# Nanobody variants against an EthD domain-containing protein

The nanobody covered a surface of the Microvirga EthD domain-containing protein made mostly of β-strands, where valines, a leucine and a phenylalanine lay within a more polar rim. All structures and outcomes here were computed, so the labels reflect predictions rather than measured affinities.

Target: MFEFLIKTVISGPAVDLAAFRSHYLELFPRIEKNEPDEIIAVLSGDRQDPRPTLLNLSGEFPTLVFLNTEYRADLGEAQASSVWILQDGEAVVDFSSGS

Starting nanobody: EVQLVESGGGLVQPGGSLRLSCAASGRTFSIKSMAWYRQAPGKGRELVAGIVYGVATVYADSVKGRFTISRDNAKNTLYLQMNSLRPEDTAVYYCVAYAFVRVPDPTGRRRLERYWGQGTLVTVSS

Predicted starting complex, target first:
């Protein structure tokens, strides 16, 4: 059984990211970077699928871009099983062909 | 806007190799991601391989180990090296780019738009 992780990069205008941070940062148990214009968080891919929640947040914060990379922990993020980019409640890029 | 021109398709025998190229022009500095899709006769369009710049590559399971996606930054060109070709790889192959539009909407939102090439036919047959 392989451990899967999801690296989520949230970027955009600093004022909008500050608003996001003040309300929703606690949803992300592991924060790797927390800068005015960028947050990097890591989620477990082995539990609940975070995609519906992230889509809703993307719609609430339409100026923020959510870049999500799902990968096996032992292979690293460069060899992703999927990548999806969310903007304004939509998956504008969806490379989800990890069958 | 971004324009994409594919080349390198053709007729090849099973077990053979081809290299597809996709030359991007226009507002190439705004491209965030590129991909190859294919569409076989009578089937839907499917992802073959995708790259998000500085982040990751993704391959369809059916092509892993046989196909390699790569990019030449200096030439703004995406490549697909296809080895060990099989008849089921027969399809029209499309290049896709995802780029930010420079003109934001009234809310300051930047939109990521998708641009398609015209496609190049790959036929794998004896």
């Amino acid at each position: 059984m392989f451990e899967f992780l999801i690296k989520t990069v949230i970027s955009g205008p600093a004022v909008d990211l500050a608003a996001f941070r003040s309300h929703y940062l606690e949803l992300f148990p592991r924060i790797e970077k927390n800068e005015p214009d960028e947050i990097i968080a890591v989620l477990s891919g082995d539990r609940q699928d975070p995609r519906p929640t992230l889509l809703n947040l993307s719609g609430e914060f339409p100026t923020l871009v959510f870049l999500n990379t799902e990968y096996r922990a032992d292979l690293g993020e460069a060899q992703a099983s999927s990548v999806w980019i969310l903007q304004d409640g939509e998956a504008v890029v969806d490379f989800s062909s990890g069958s | 806007e971004v324009q994409l021109v594919e080349s390198g398709g053709g007729l090849v025998q099973p077990g053979g190799s081809l290299r597809l190229s996709c030359a991007a022009s226009g507002r190439t500095f705004s491209i965030k991601s590129m991909a190859w899709y294919r569409q076989a006769p009578g089937k839907g369009r499917e992802l073959v391989a995708g790259i998000v710049y500085g982040v990751a590559t993704v391959y369809a399971d059916s092509v892993k180990g046989r196909f390699t996606i790569s990019r030449d930054n200096a030439k703004n060109t995406l490549y697909l090296q296809m080895n060990s070709l099989r008849p089921e790889d027969t399809a029209v192959y499309y290049c896709v780019a995802y780029a930010f539009v420079r003109v934001p909407d009234p809310t300051g939102r930047r939109r990521l738009e998708r641009y398609w090439g015209q496609g190049t036919l790959v036929t794998v047959s004896s």

Numbering runs sequentially along each chain, not by an antibody scheme. Residues belong to the binder unless marked as the target's. Each replacement was made on the current lead, initially the starting nanobody, and compared with it.

## Trial 1: R109Y

Arg109 in CDR3 lay against target Pro62 and formed a salt bridge with target Asp88. With R109Y, the binder was expected to bind more tightly, and this variant became the current lead. Tyr109 rested on target Thr63, while Thr57 lost its backbone hydrogen bond to target Ala80. The ring may have suited this loop better than a flexible, charged chain.

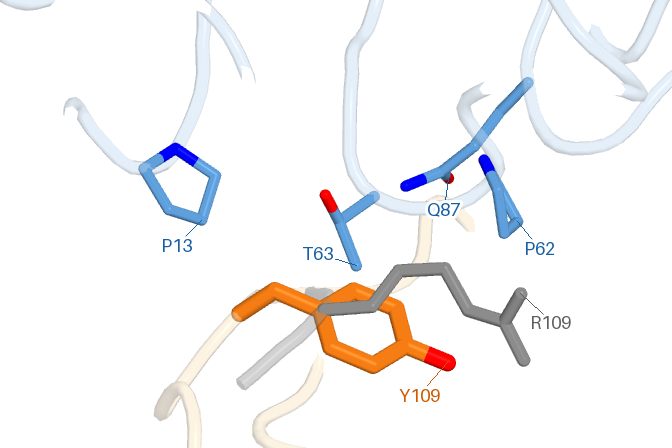
R109Y near target Pro62 and Thr63, with the old binder overlaid on the new pose, the old side chain gray, the new one orange and target residues blue. Only one of the repeated predictions is pictured each time, with dashes for its possible hydrogen bonds; the text counts only contacts that most of the models share.

## Trial 2: S33Y

Ser33 in CDR1 only grazed target Val93 and Phe95. The prediction classified S33Y as strongly affinity-reducing. The binder could no longer be placed reliably, which suggested too little room for a ring.

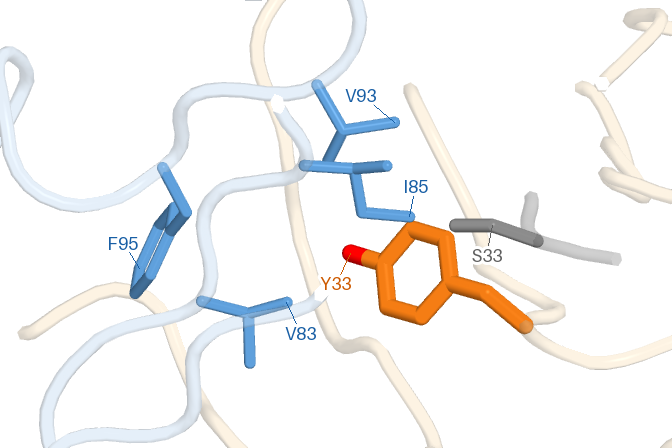
S33Y beside target Val93 and Phe95.

## Trial 3: L112I

Leu112 in CDR3 touched target Ile85 and Val92, and its backbone hydrogen-bonded to target Gln87. In summary, L112I was a predicted setback. Ile112 kept the bond and the contact with target Val92 but missed target Ile85, and both Tyr98 and Arg114 lost interactions with target Val92. Branching nearer the backbone probably fitted this patch less well.

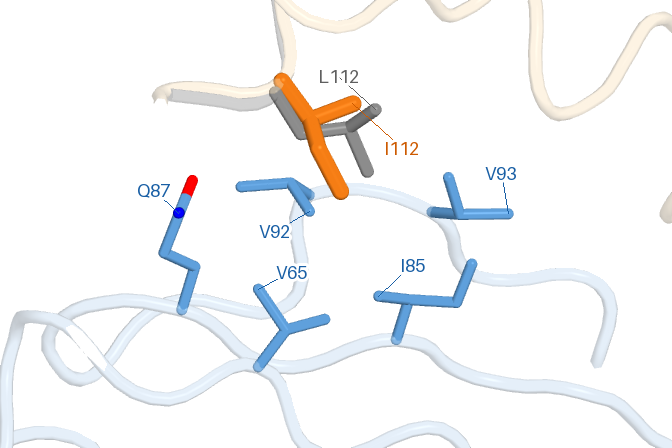
L112I among target Ile85, Gln87 and Val92.

## Trial 4: R114L

Arg114 in CDR3 made a salt bridge with target Glu90 and a hydrogen bond to the backbone of target Val92. It seemed that R114L left predicted affinity much lower. No dependable binding mode emerged, plausibly because leucine could supply neither polar interaction.

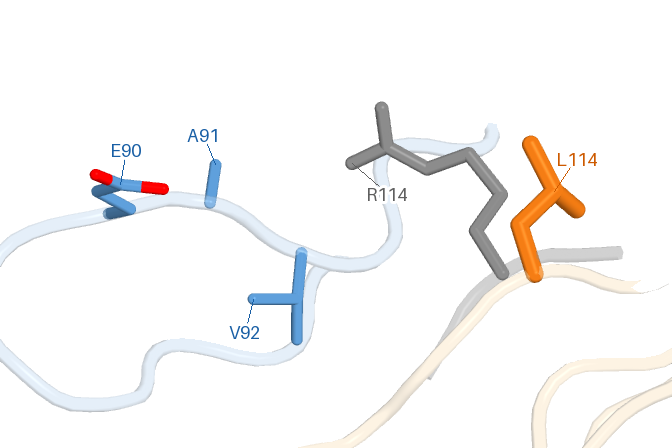
R114L beside target Glu90, Ala91 and Val92.

## Trial 5: Y98N

Tyr98 in CDR3 spread across target Val92, Val93 and Phe95. In the model, the Y98N variant engaged the target less strongly than the current lead did. Asn98 touched target Val93 and hydrogen-bonded to the backbone of target Val92, but did not reach target Phe95, and CDR2 lost contacts too. The new bond apparently could not make up for the ring's broad nonpolar surface.

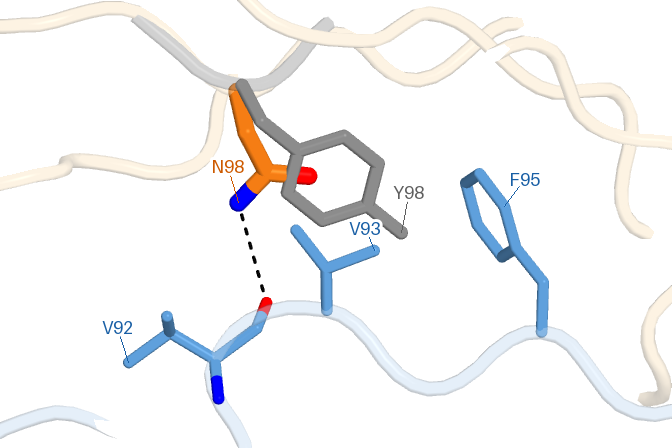
Y98N against target Val92, Val93 and Phe95.

## Trial 6: R111H

Arg111 in CDR3 formed a salt bridge with target Asp88. With R111H, the binder was expected to bind less tightly. His111 merely brushed target Gln87, and framework Asp61 lost contact with target Ser97. Histidine, shorter and mostly uncharged, was probably a poor partner for the aspartate.

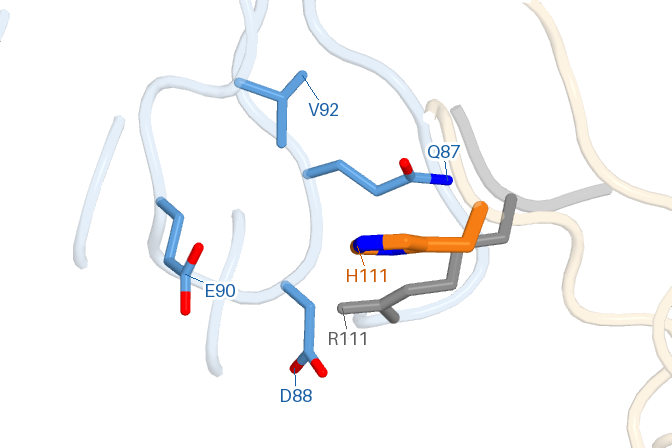
R111H near target Gln87 and Asp88.

## Trial 7: K32W

Lys32 in CDR1 made only glancing contact with target Leu67. The computed classification for K32W was affinity-reducing. Trp32 reached target Val65, while Asp61 came away from target Ser97. The bulky indole may have shifted the binder, though the contacts did not clearly explain the result.

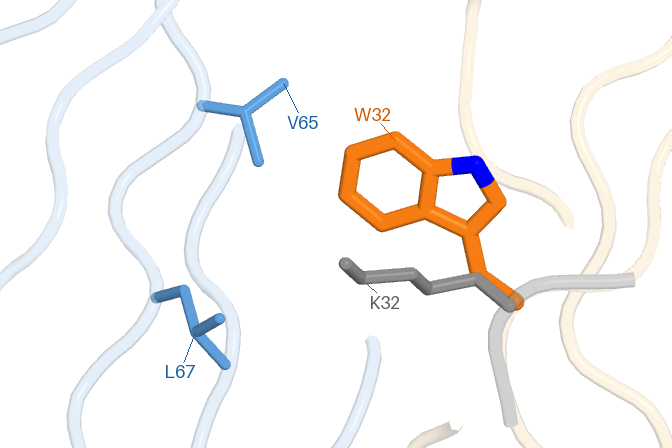
K32W beside target Val65 and Leu67.

## Trial 8: A56R

Ala56 in CDR2 sat against target Ala78. A56R amounted to a large predicted setback. Modelling gave no trustworthy complex, perhaps because a long, charged side chain could not fit beside this target loop.

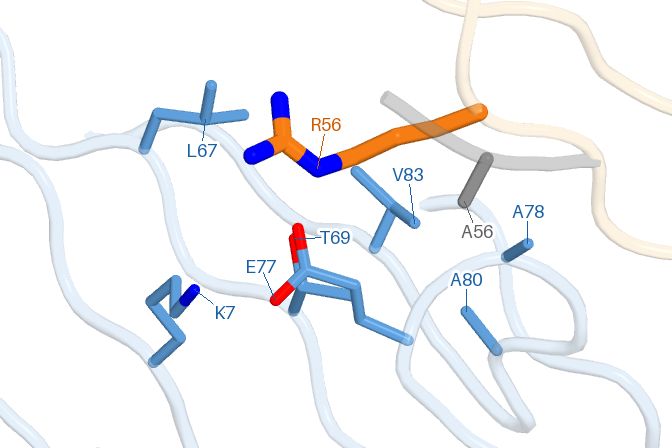
A56R near target Thr69, Glu77 and Ala78.

## Trial 9: A56P

A56P put a backbone-constraining ring where alanine met target Ala78. It appeared to leave computed affinity far lower. Pro56 kept that contact, but Thr57 lost its backbone hydrogen bond to target Ala78, and Val58 left target Ala80. Proline may have distorted a closely fitted stretch of CDR2.

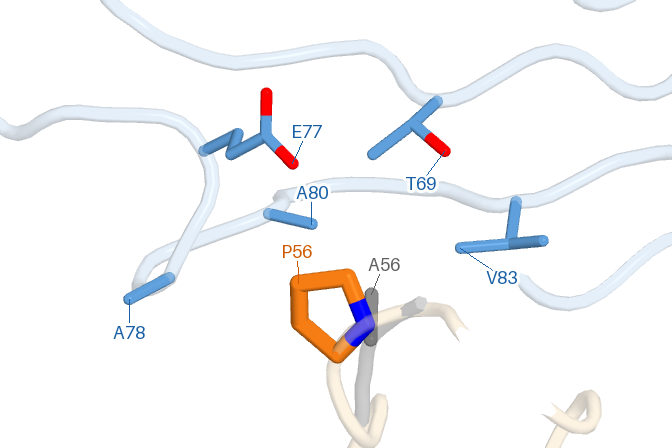
A56P beside target Ala78 and Ala80.

## Trial 10: A56F

A56F added an aromatic ring to the methyl group facing target Ala78. This variant was predicted to engage the target far less strongly than the current lead did. Its placement was uncertain. Together, the arginine, proline and phenylalanine results suggested that the position needed a small residue with an ordinary backbone.

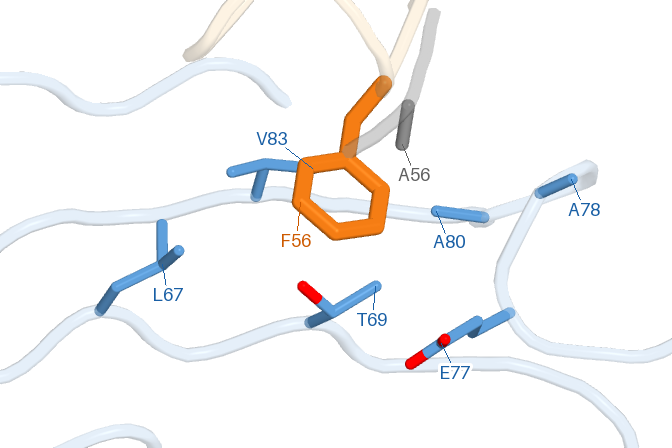
A56F near target Leu67, Thr69 and Ala78.

## Trial 11: S33A

S33A removed the hydroxyl from the serine that skimmed target Val93 and Phe95. With this replacement, the binder was expected to bind more tightly, and it was carried forward. Ala33 settled on target Phe95, and Arg114 gained contact with target Val92 and a hydrogen bond to the backbone of target Ala91. A small nonpolar group likely suited the phenyl ring. The Thr57 and Val58 contacts lost with A56P disappeared here too, so their loss alone seemed not to explain that setback.

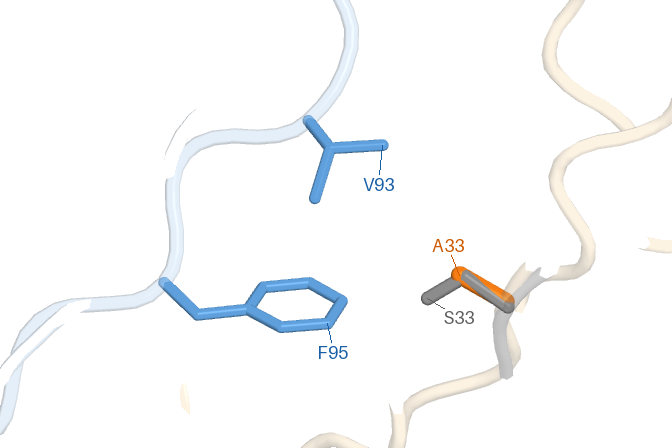
S33A against target Val93 and Phe95.

## Trial 12: R102P

Arg102 in CDR3 had no persistent contact with the target. The prediction classed R102P as affinity-neutral, and it was not kept. Pro102 made no lasting contact either, so this position probably contributed little to the interface.

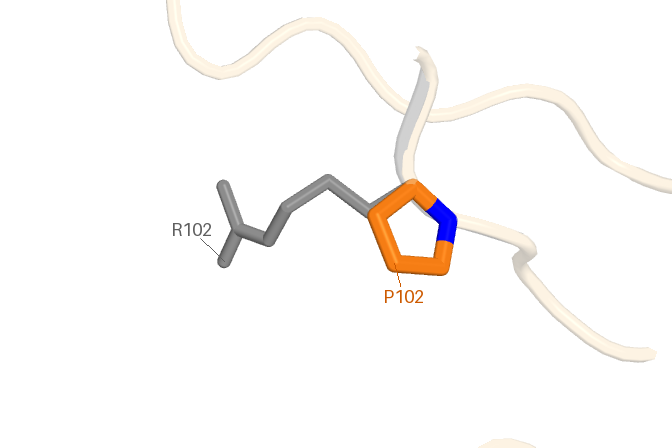
R102P, with no target residue near enough to draw.

## Trial 13: A33R

Ala33 rested on target Phe95. The summary for A33R was a major predicted setback. No reliable arrangement was found, as with tyrosine, supporting the inference that only a small side chain fitted here.

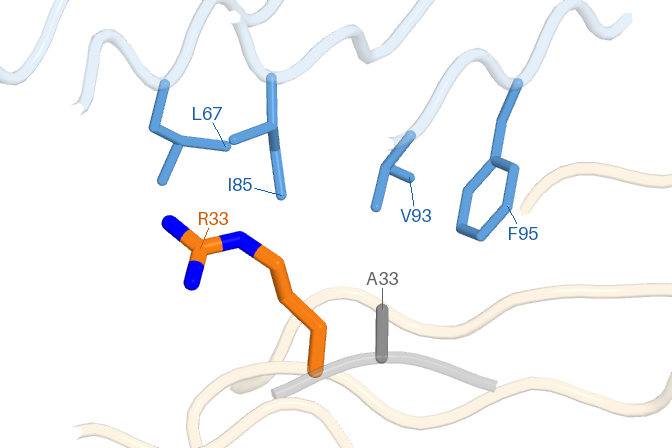
A33R among target Ile85, Val93 and Phe95.

## Trial 14: K32F

Lys32 lightly touched target Leu67 and Ile85. It seemed that K32F left predicted affinity about where it was, so lysine stayed. Phe32 lay on target Ile85 and Val93, and Leu112 traded target Ile85 for target Val65 and Gln87. Ala33 lost target Phe95, and Phe100 lost target Val65. Like tryptophan, the ring apparently redistributed contacts without a net benefit.

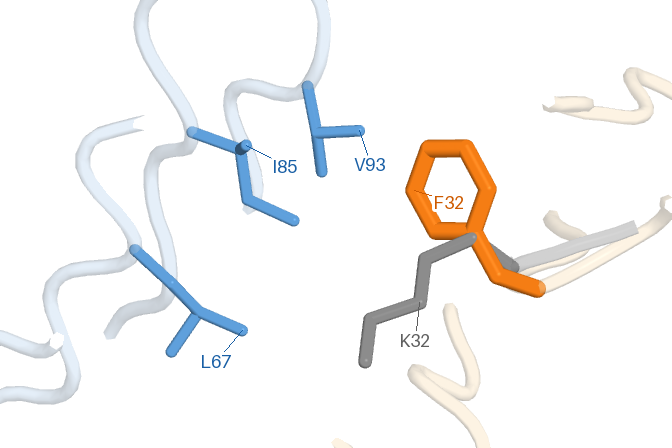
K32F beside target Leu67, Ile85 and Val93.

## Trial 15: D105V

Asp105 in CDR3 made no sustained contact with the target. In the model, the D105V variant engaged the target more strongly than the current lead did, and took its place. Val105 also lacked a stable contact, but Pro106 now met target Pro13, and Arg110 hydrogen-bonded to target Ser11. The benefit was probably indirect, through the loop's shape or charge.

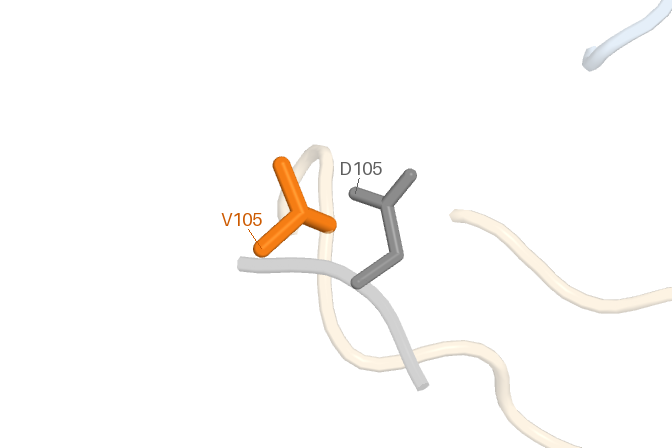
D105V, with no target residue within drawing range.

## Trial 16: Y109R

Tyr109 leaned on target Thr63. With the reversion Y109R, the binder was expected to bind less tightly. Arg109 kept that contact and regained its salt bridge to target Asp88, and CDR2 recovered contacts, but Pro106 lost target Pro13. Tyrosine had now been favored in both directions, possibly because it positioned CDR3 better.

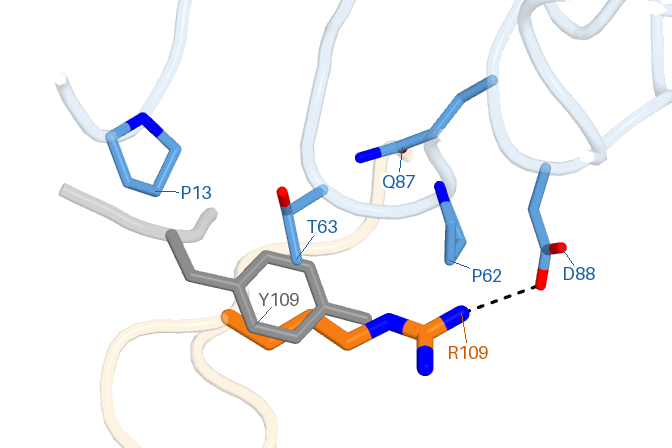
Y109R near target Pro13, Thr63 and Asp88.

## Trial 17: G108P

Gly108 in CDR3 just reached target Gly12 and Pro13. G108P was computed to be affinity-neutral and was not adopted. Pro108 grazed target Pro13, and Tyr109 took over from Pro106 in packing against that residue, apparently an even exchange.

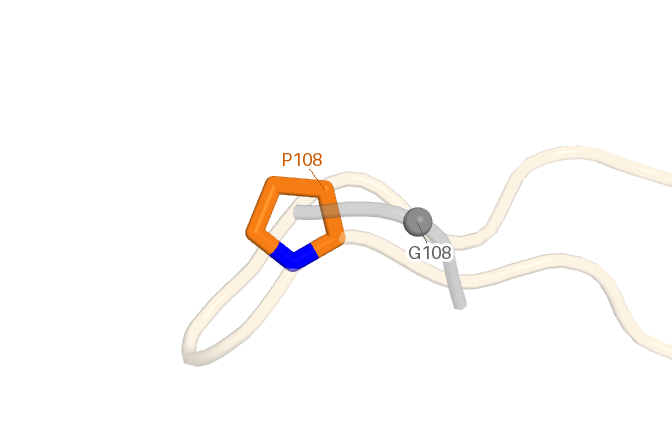
G108P, with the old binder overlaid on the new pose and no target residue close enough to draw.

## Trial 18: Y59R

Tyr59 in CDR2 had only marginal contact with target Ser97. In summary, Y59R was predicted to be a neutral change, and tyrosine stayed. Arg59 touched the same residue just as lightly, suggesting that neither side chain contributed much.

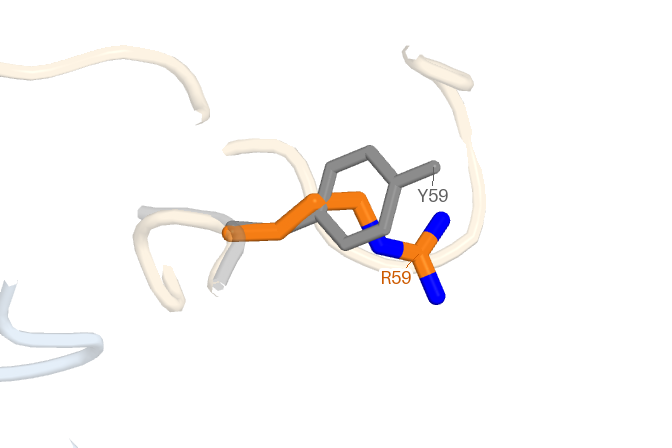
Y59R, with no target residue near enough to show.

## The best design

The best design combined R109Y, S33A and D105V. It ranked far above the start in the predictions, and its interface was modelled with confidence.

Final nanobody: EVQLVESGGGLVQPGGSLRLSCAASGRTFSIKAMAWYRQAPGKGRELVAGIVYGVATVYADSVKGRFTISRDNAKNTLYLQMNSLRPEDTAVYYCVAYAFVRVPVPTGYRRLERYWGQGTLVTVSS

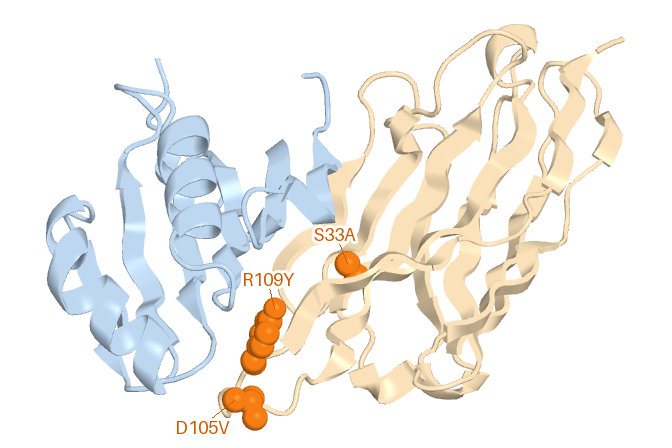
The final complex, with the target pale blue, the binder pale orange and side chains that differ from the start as orange spheres.

## What this target wants from a binder

The predictions favored a nonpolar cluster around target Phe95, supplied by Ala33, Ala35, Leu47, Val52, Val58 and the ring of Tyr98. Alanine was the best residue tried at both 33 and 56, and leucine at 112 covered target Ile85 and Val92 better than isoleucine did.

At the rim, the predictions favored arginines at 111 and 114, which could pair with target Asp88 and Glu90. They also preferred tyrosine at 109 against target Thr63, and valine over aspartate at 105.

The changes to avoid were large side chains at 33 or 56, proline at 56, tryptophan at 32, and loss of the Tyr98 ring or either rim arginine. Positions 59, 102 and 108 tolerated the replacements tried, without predicted gain.